The target was the YdhG-like domain-containing protein from Asanoa.

Target sequence: MRPVDTAVEPFLAAVADERRRADARALSALMAEVSGEPPALWAAGIVGFGTYHYRYESGREGDAPLVGFAPRKTQLVVYLVGGYEERYPQTLARLGPHKTGKGCLYLKRLADVDEGALRELIDRTVRVHRG

Starting binder sequence: QPLLFPADATEEELIRIYFRARELARRRGELEYFERFLEGARTAEDLELLLHLYFKANPEIYEEFRQ

Predicted structure:
């Protein structure tokens, strides 16, 4: 996969819910700051930051973002694929209201979470992919 | 046993991978998590990216596909 050649700002502006739109813009700025990468639009409505290459045993290959998020109907889905759940339980405990799955967070409002904890999770995920 | 993503995987093959992963998640009591992770998938490109991220987050599921 590769980023689509579409500007991220029109995509964010099209998020219908006012609060989710504002939170998506704030999260995009936060991820850009922590990752040092500009936002790019990917498939599945993912705003992603940075890129890593993958190759399966079959020879199938592509690119994926180091970190990213997607504004969904009822929440923001934050993709932090790198095993943060098992390595940083204290950071997750500080985060505040959230729902977790392996490799992702589900946030209703960005203002309800500890920004410092979120920054740590983003930074750790980026570092896992960069080595 | 098929490799997880055939080199020339088509949309039909990606859909089969999706439903196999969904069934594994259901058997593990993780169907809601799987469906939320895969939310927004509408095209083959969407499925491939989301499935890749899902398997990277869930290496035990990936290992079951290899067997």
């Amino acid at each position: 996969m590769r980023p689509v050649d579409t500007a991220v700002e029109p995509f964010l502006a099209a998020v219908a819910d006012e609060r989710r739109r504002a939170d998506a813009r704030a999260l995009s700025a936060l991820m850009a700051e922590v990752s040092g990468e500009p936002p790019a639009l990917w498939a599945a409505g993912i705003v992603g930051f940075g890129t890593y290459h993958y190759r399966y045993e079959s020879g199938r290959e592509g690119d994926a973002p180091l970190v990213g998020f997607a504004p969904r109907k009822t929440q923001l889905v934050v993709y932090l694929v790198g095993g943060y759940e098992e390595r940083y339980p204290q950071t997750l405990a500080r985060l505040g209201p959230h729902k977790t799955g392996k490799g992702c967070l589900y946030l209703k409002r960005l203002a309800d979470v500890d920004e410092g904890a979120l920054r740590e999770l983003i930074d750790r995920t980026v570092r896992v992919h960069r080595g | 046993q098929p490799l997880l993503f055939p080199a020339d995987a088509t949309e039909e093959e990606l859909i089969r991978i999706y439903f196999r992963a969904r069934e594994l998640a259901r058997r593990r009591g993780e169907l809601e998590y799987f469906e939320r992770f895969l939310e927004g998938a509408r095209t083959a490109e969407d499925l491939e990216l989301l499935l890749h991220l899902y398997f990277k987050a869930n290496p035990e599921i990936y290992e079951e596909f290899r067997q």

All structures and binding outcomes described here came from computation, and none was measured.

## Trial 1: positions 46 and 50

The replacements were D to R at position 46 and L to M at position 50, both in the binder's third helix. D46 had hydrogen-bonded to the backbone of target A44, and L50 had rested against target A44 and Y79.

The variant ranked far lower and was discarded. It could not be placed reliably on the target. A long, positive arginine probably could not mimic the short aspartate's backbone bond, although the methionine may also have contributed.

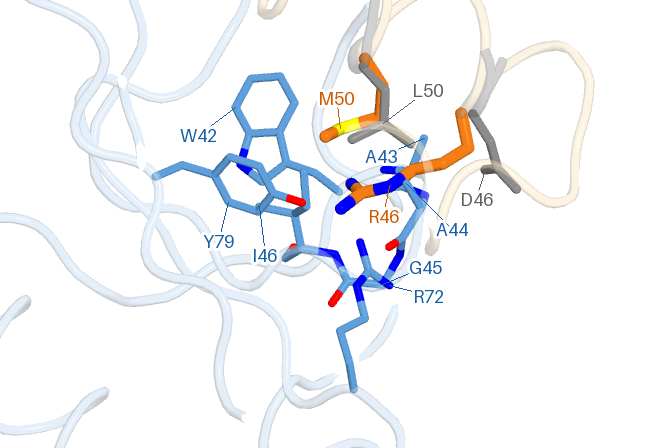
D to R at position 46 and L to M at position 50 near target A44 and Y79, overlaid on the parent pose, with old side chains gray, new ones orange and target residues blue. The close-ups each come from a single predicted structure, whose polar contacts are dashed; only those that persist from model to model count as bonds in the text.

## Trial 2: positions 33 and 39

The binder received Y to H at position 33 and E to D at position 39. Y33, in the second helix, had touched target G101 and K102, bonding to the latter's backbone. The loop residue E39 had lain against target R72 and made a backbone hydrogen bond with it.

Predicted binding was essentially unchanged, so the parent sequence stayed. H33 preserved the tyrosine's contacts and added target Y106, while D39 kept only the backbone bond. Both replacements were apparently conservative enough to be tolerated.

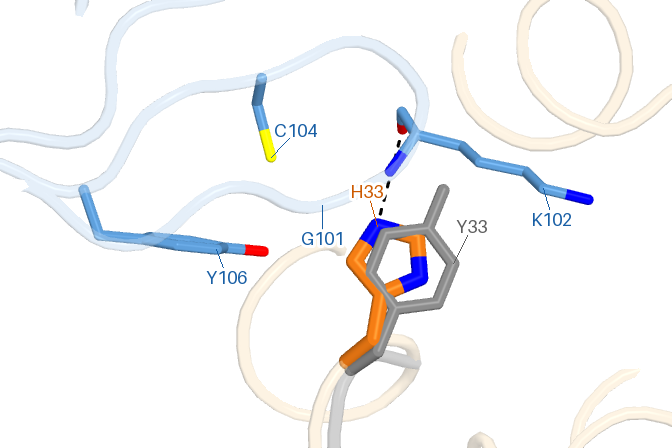
Y to H at position 33, with target G101, K102 and Y106.

## Trial 3: positions 48 and 49

Two third-helix neighbors changed: E to Q at position 48 and L to D at position 49. E48 had touched target M1 and formed a salt bridge with target R60. L49 had nestled among target M1, W42, A43 and A64.

The calculation strongly disfavored the pair, which was dropped. Q48 hydrogen-bonded to target Y54, R60 and E61, but D49 reached only M1. Putting a charge into a hydrophobic patch was the likelier cause.

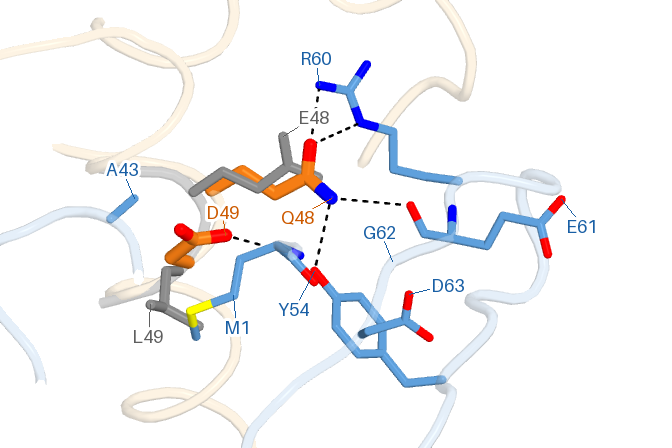
E to Q at position 48 and L to D at position 49, with target M1, A43, Y54 and R60.

## Trial 4: positions 7 and 39

This trial combined A to Q at position 7, in the binder's N-terminal loop, with E to Y at position 39. The old residues had made backbone hydrogen bonds with target R60 and R72, respectively.

Predicted binding was much weaker, and neither replacement was kept. Q7 lay against target Y56, Y39 had no lasting contact, and binder R36 and F37 lost target Y106 and Y79. These wider losses suggested a shifted binder, though either replacement could have been responsible.

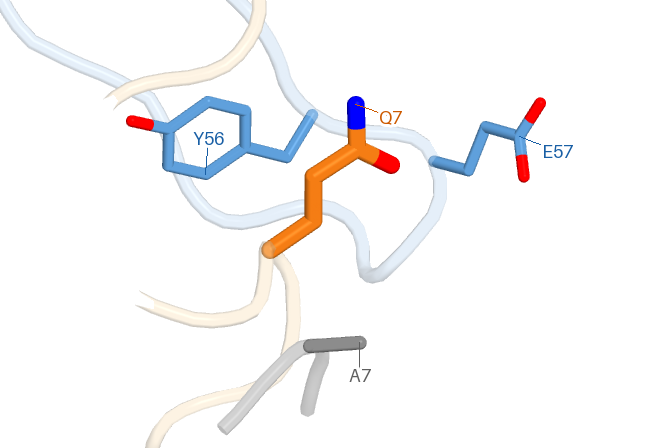
A to Q at position 7 near target Y56 and E57, with the old binder overlaid on the new pose.

## Trial 5: positions 62 and 66

The binder's fourth helix received Y to N at position 62 and R to M at position 66. Y62 had leaned on target Y56, and R66 had paired with target E57.

The variant ranked about level with the parent sequence, which was retained. Neither new residue engaged the target, while binder L3 moved onto target Y56. The fourth helix's contacts seemed dispensable, perhaps because the N-terminal loop covered the same area.

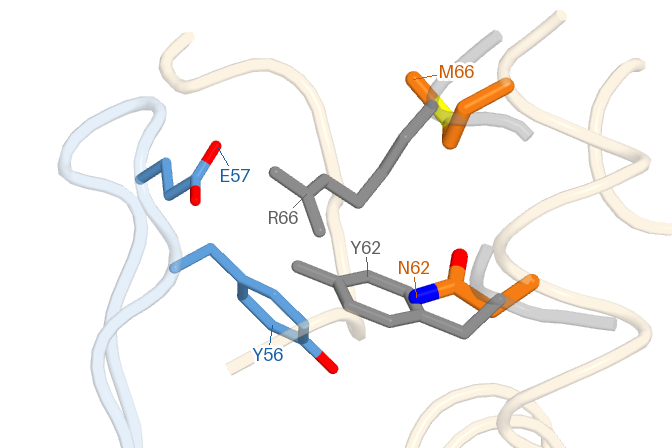
Y to N at position 62 and R to M at position 66, with target Y56 and E57.

## Trial 6: positions 3 and 56

The replacements were L to V at position 3 and K to H at position 56. L3 had touched target S58, and K56, in the third helix, had stretched along target Y52, V81 and H129.

The calculation favored neither version, and the parent sequence stood. V3 still met target S58, whereas H56 kept only target V81. The lysine's longer reach evidently added little.

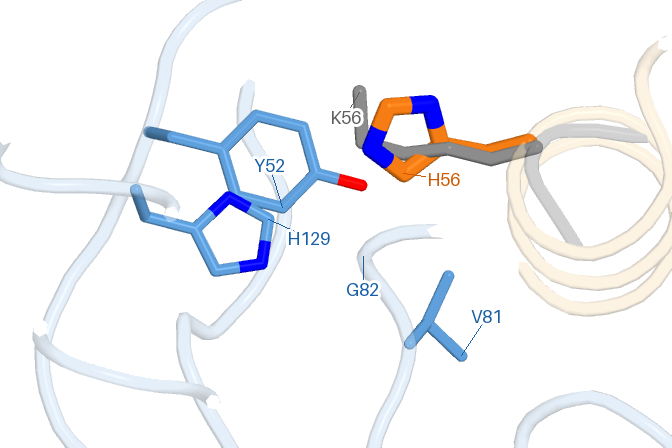
K to H at position 56, with target Y52, V81 and H129.

## Trial 7: positions 8 and 45

Two acidic binder residues were neutralized, by D to N at position 8 and E to A at position 45. D8 had only grazed target R60, and E45 had lain against target M1.

Predicted binding hardly moved, and the pair was set aside. N8 remained marginal, A45 merely brushed target A43, and binder E48 also lost target M1. Both charges were probably peripheral.

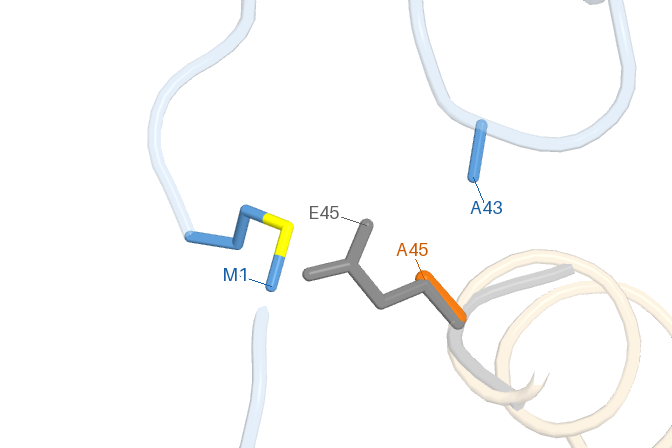
E to A at position 45, with target M1 and A43.

## Trial 8: positions 9 and 49

Next came A to W at position 9 and L to K at position 49. A9 had made a backbone hydrogen bond with target R60, and L49 had occupied the patch around target W42.

Together they were predicted to impair binding severely and were rejected. No dependable model of the complex emerged. The result echoed trial 3, suggesting that the patch accepted neither sign of charge, although the bulky tryptophan could have added to the loss.

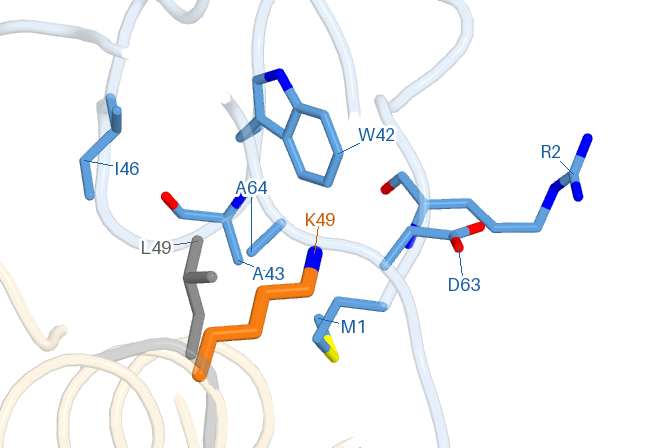
L to K at position 49 near target W42, A43 and A64, overlaid on the parent pose.

## Trial 9: positions 36 and 48

The binder received R to K at position 36 and E to D at position 48. R36 had rested on target Y106, close to the like-charged target K99. E48 had contacted target M1 and R60.

The ranking was much the same, leaving the parent sequence in place. K36 stayed on Y106, and D48 kept the salt bridge to R60 but lost M1. Preserving both charges presumably limited the disturbance.

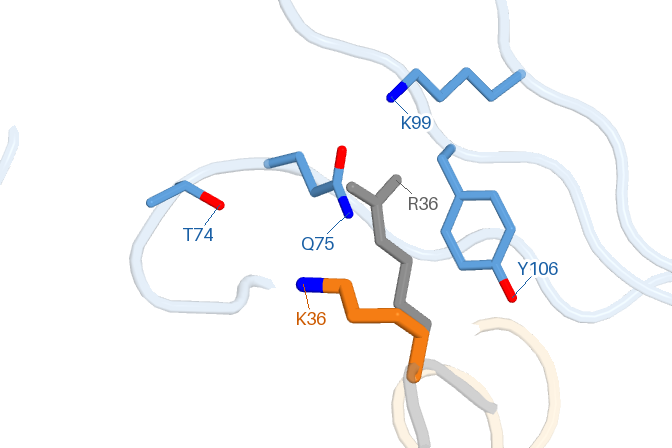
R to K at position 36, with target K99 and Y106.

## Trial 10: positions 7 and 48

This trial paired A to V at position 7 with E to R at position 48. Both old residues had engaged target R60, A7 through a backbone hydrogen bond and E48 through a salt bridge.

Predicted binding was comparable, and nothing was carried forward. V7 and R48 only skimmed the target, and binder F5 and A9 also let go of R60. Since even a charge reversal was tolerated, the network around R60 appeared optional, which pointed further to position 49 as the problem in trial 3.

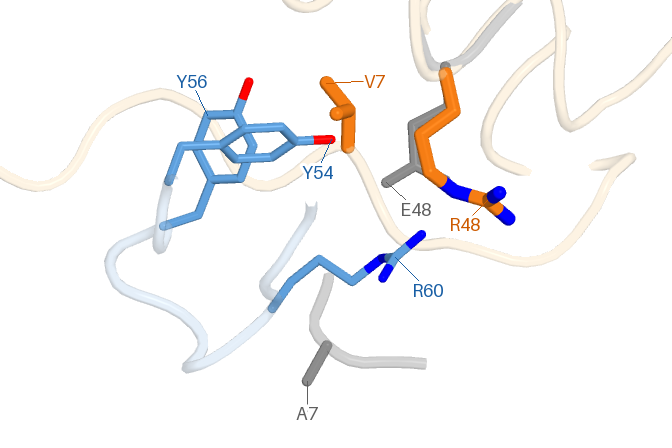
A to V at position 7 and E to R at position 48 near target Y54 and R60, with the old binder overlaid on the new pose.

## Trial 11: positions 4 and 33

The replacements were L to P at position 4 and Y to D at position 33. L4 had touched target Y56, and Y33 had lain along target G101 and K102.

The pair was predicted to improve binding, and the variant became the parent sequence. P4 still touched target Y56. D33 made no persistent contact, but binder E30 gained a salt bridge to target K102, while binder F37 lost its backbone bond to target Y79. Proline may have stiffened the loop, and extra negative charge may have suited the target's nearby lysines, but the two effects could not be separated.

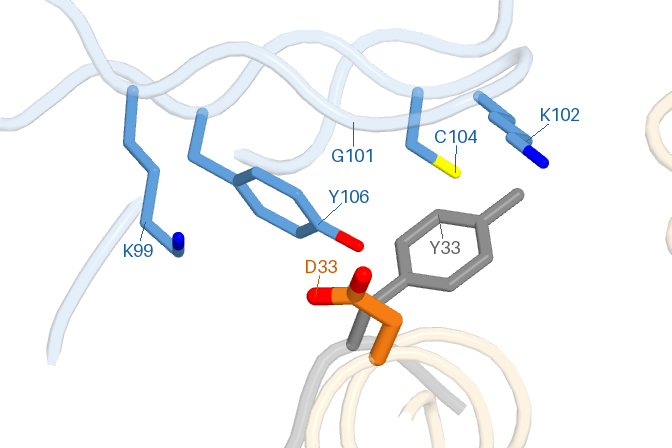
Y to D at position 33, with target K99, G101 and K102.

## Trial 12: positions 36 and 37

The second helix received R to I at position 36 and F to L at position 37. R36 had sat near target K99, and F37 had pressed against target Y79 and C104.

This variant ranked lower and was not adopted. I36 touched target Y106, and L37 kept the phenylalanine's partners and added a backbone bond to Y79. However, binder L50 lost target Y79, and binder P4 lost target Y56. The smaller side chains may have loosened the fit, though the contacts gave no clear explanation.

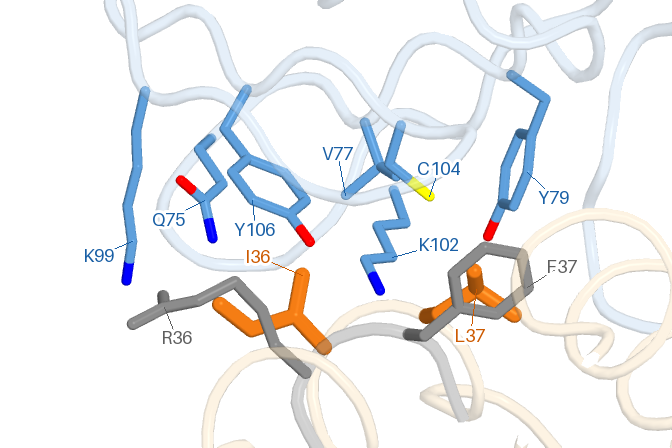
R to I at position 36 and F to L at position 37, with target Y79, C104 and Y106.

## Trial 13: positions 37 and 39

Here F to M at position 37 accompanied E to D at position 39. F37 had contacted target Y79 and C104, and E39 had contacted target R72.

Predicted binding was neither stronger nor weaker, so the parent sequence remained. M37 reached target Y79, G103 and C104, and D39 kept the backbone bond to target R72. An aromatic ring therefore seemed unnecessary at position 37, where flexible methionine could cover the same surface.

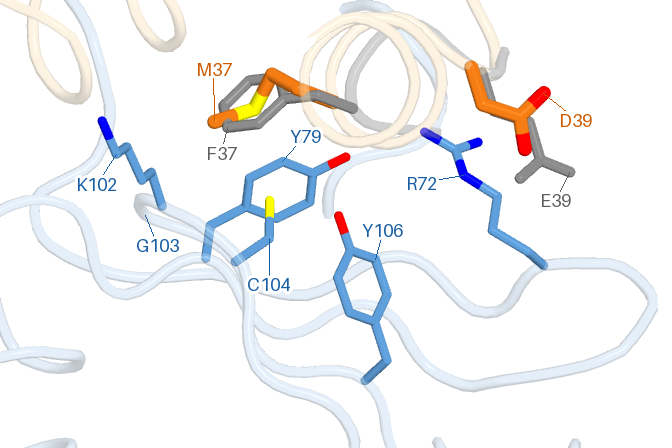
F to M at position 37 and E to D at position 39, with target R72, Y79 and C104.

## Trial 14: positions 5 and 40

Two binder loops changed, with F to Y at position 5 and G to E at position 40. F5 had touched target Y56 and R60 and made a backbone hydrogen bond with target S58. G40 had only brushed target A44 and R72.

The calculation showed no real preference, and the pair was not kept. Y5 reproduced the phenylalanine's contacts. E40 settled against target R72 as binder E39 lost it, so one interaction had apparently been traded for another.

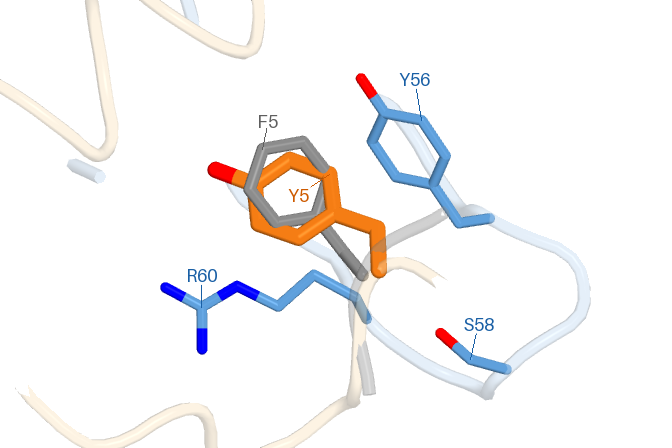
F to Y at position 5, with target Y56, S58 and R60.

## Trial 15: positions 9 and 30

The binder received A to D at position 9 and E to D at position 30. A9 had made a backbone bond with target R60, and E30 a salt bridge with target K102.

The variant ranked alongside the parent sequence without displacing it. D9 made no stable contact, and the shorter D30 scarcely reached K102. That salt bridge was thus unlikely to explain the gain in trial 11 by itself.

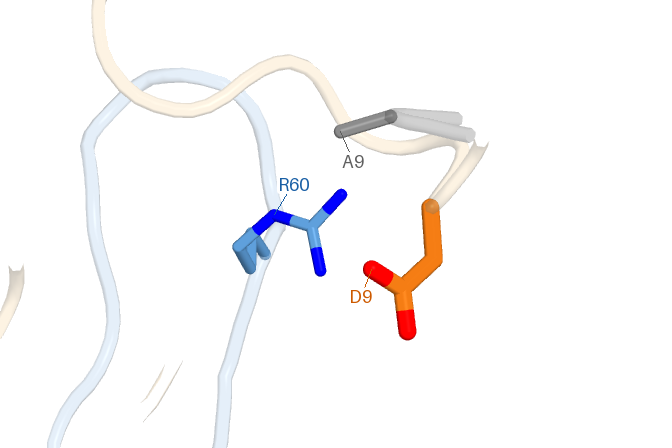
A to D at position 9, with target R60.

## Trial 16: positions 49 and 62

The replacements were L to Y at position 49 and Y to W at position 62. L49 had fitted against target W42, A43 and A64, and Y62 against target Y56.

They were predicted to diminish binding sharply and were abandoned. W62 stayed on target Y56, and Y49 spread further, onto target M1, I46 and P65. Yet binder H52 no longer rested against target Y52, and binder L53 lost target V81. The larger tyrosine plausibly wedged the third helix away, although the tryptophan was not tested alone.

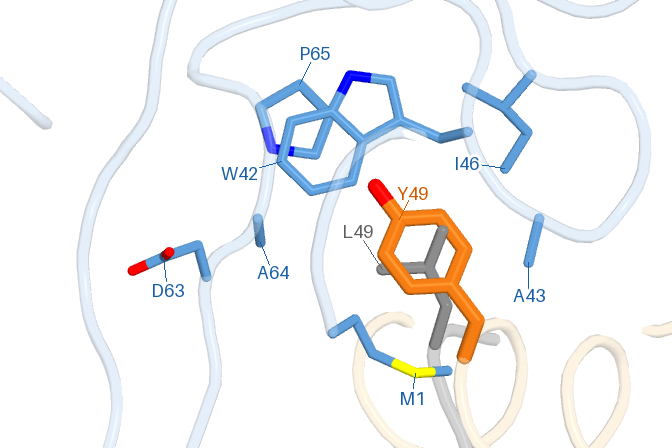
L to Y at position 49, with target W42, A43, I46 and P65.

## Trial 17: positions 7 and 52

This trial combined A to L at position 7 with H to R at position 52. A7 had bonded to target R60. H52, in the third helix, had lain against target Y52 and Y54 and hydrogen-bonded to target Y52 and Y56.

Predicted binding was weaker, and the parent sequence was kept. R52 lost target Y52, bonding instead to target Y54 and the backbone of target D63. L7 moved to target E61 and G62, and binder F5 lost target S58 and R60. Compact histidine may have fitted the tyrosine cluster better, but the rearranged loop could also have mattered.

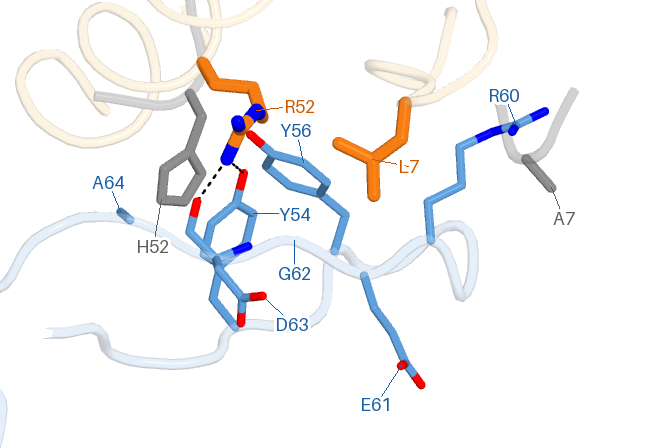
A to L at position 7 and H to R at position 52, with target Y54, Y56, E61 and D63.

## Trial 18: positions 9 and 24

The binder received A to P at position 9 and L to I at position 24. A9 had made a backbone bond with target R60, whereas L24, in the first helix, had no regular target partner.

The calculation favored this variant, making it the new parent sequence. P9 lay against target R60, I24 stayed out of the interface, and binder A57 gained target V81 while binder L49 lost target A64. Proline may have steadied the loop, or isoleucine may have adjusted the binder's own packing.

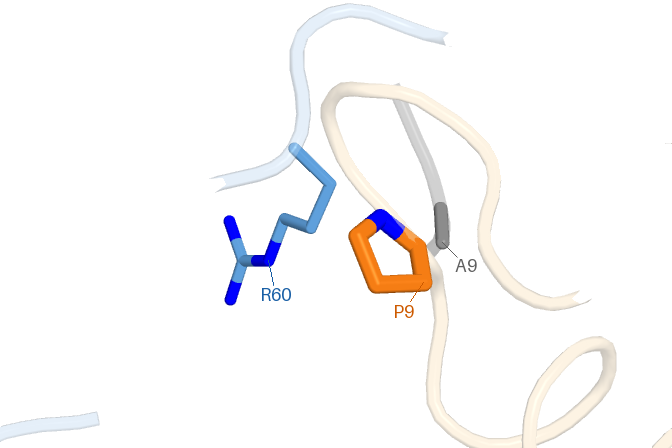
A to P at position 9, with target R60.

## Trial 19: positions 3 and 11

The replacements were L to A at position 3 and E to P at position 11. L3 had only grazed target E57, and E11, in the first helix, had made no consistent contact.

The ranking stayed level, and the parent sequence was retained. A3 brushed target S58 and P11 remained clear of the target, so both positions probably lay too far out to matter much.

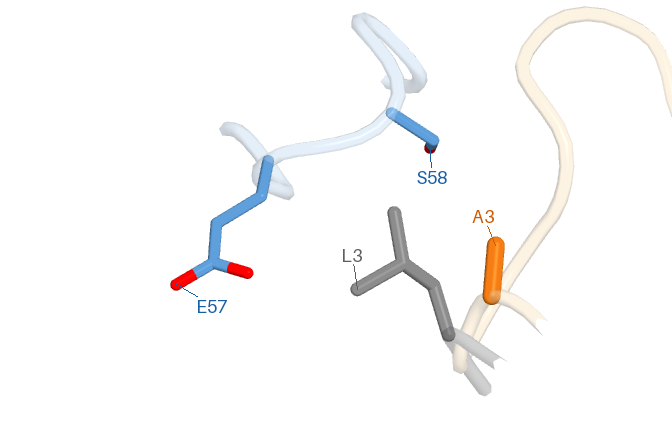
L to A at position 3, with target E57 and S58.

## What the predictions favored

The best design came from trial 18 and ranked higher than the start, with a confidently modelled interface. It carried L to P at position 4, A to P at position 9, L to I at position 24 and Y to D at position 33.

Final binder sequence: QPLPFPADPTEEELIRIYFRAREIARRRGELEDFERFLEGARTAEDLELLLHLYFKANPEIYEEFRQ

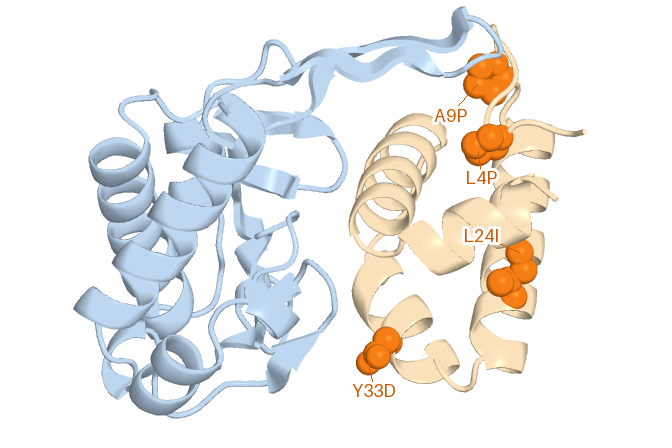
The final complex, with the target pale blue, the binder pale orange and side chains differing from the start as orange spheres.

Because replacements always came in pairs, preferences at single positions remained inferences. The binder's third helix appeared to carry the interface. The predictions favored a medium-sized hydrophobic residue, leucine, at position 49 against target W42 and A43, a short aspartate at 46 for the backbone of target A44, leucine at 50 against target A44 and Y79, and histidine at 52 among the target's tyrosines.

On the flanks, they favored phenylalanine or methionine at binder position 37 against target Y79 and C104, with arginine or lysine at 36 beside target Y106. The higher-ranking designs also had aspartate at 33, near the target's lysines, and proline in the N-terminal loop, at 4 against target Y56 and then at 9 against target R60. Salt bridges from binder positions 30, 48 and 66 seemed individually expendable.

The clearest things to avoid were a charge or a bulky ring at position 49. The calculation also disfavored arginine at 46 with methionine at 50, glutamine at 7 with tyrosine at 39, isoleucine at 36 with leucine at 37, and leucine at 7 with arginine at 52.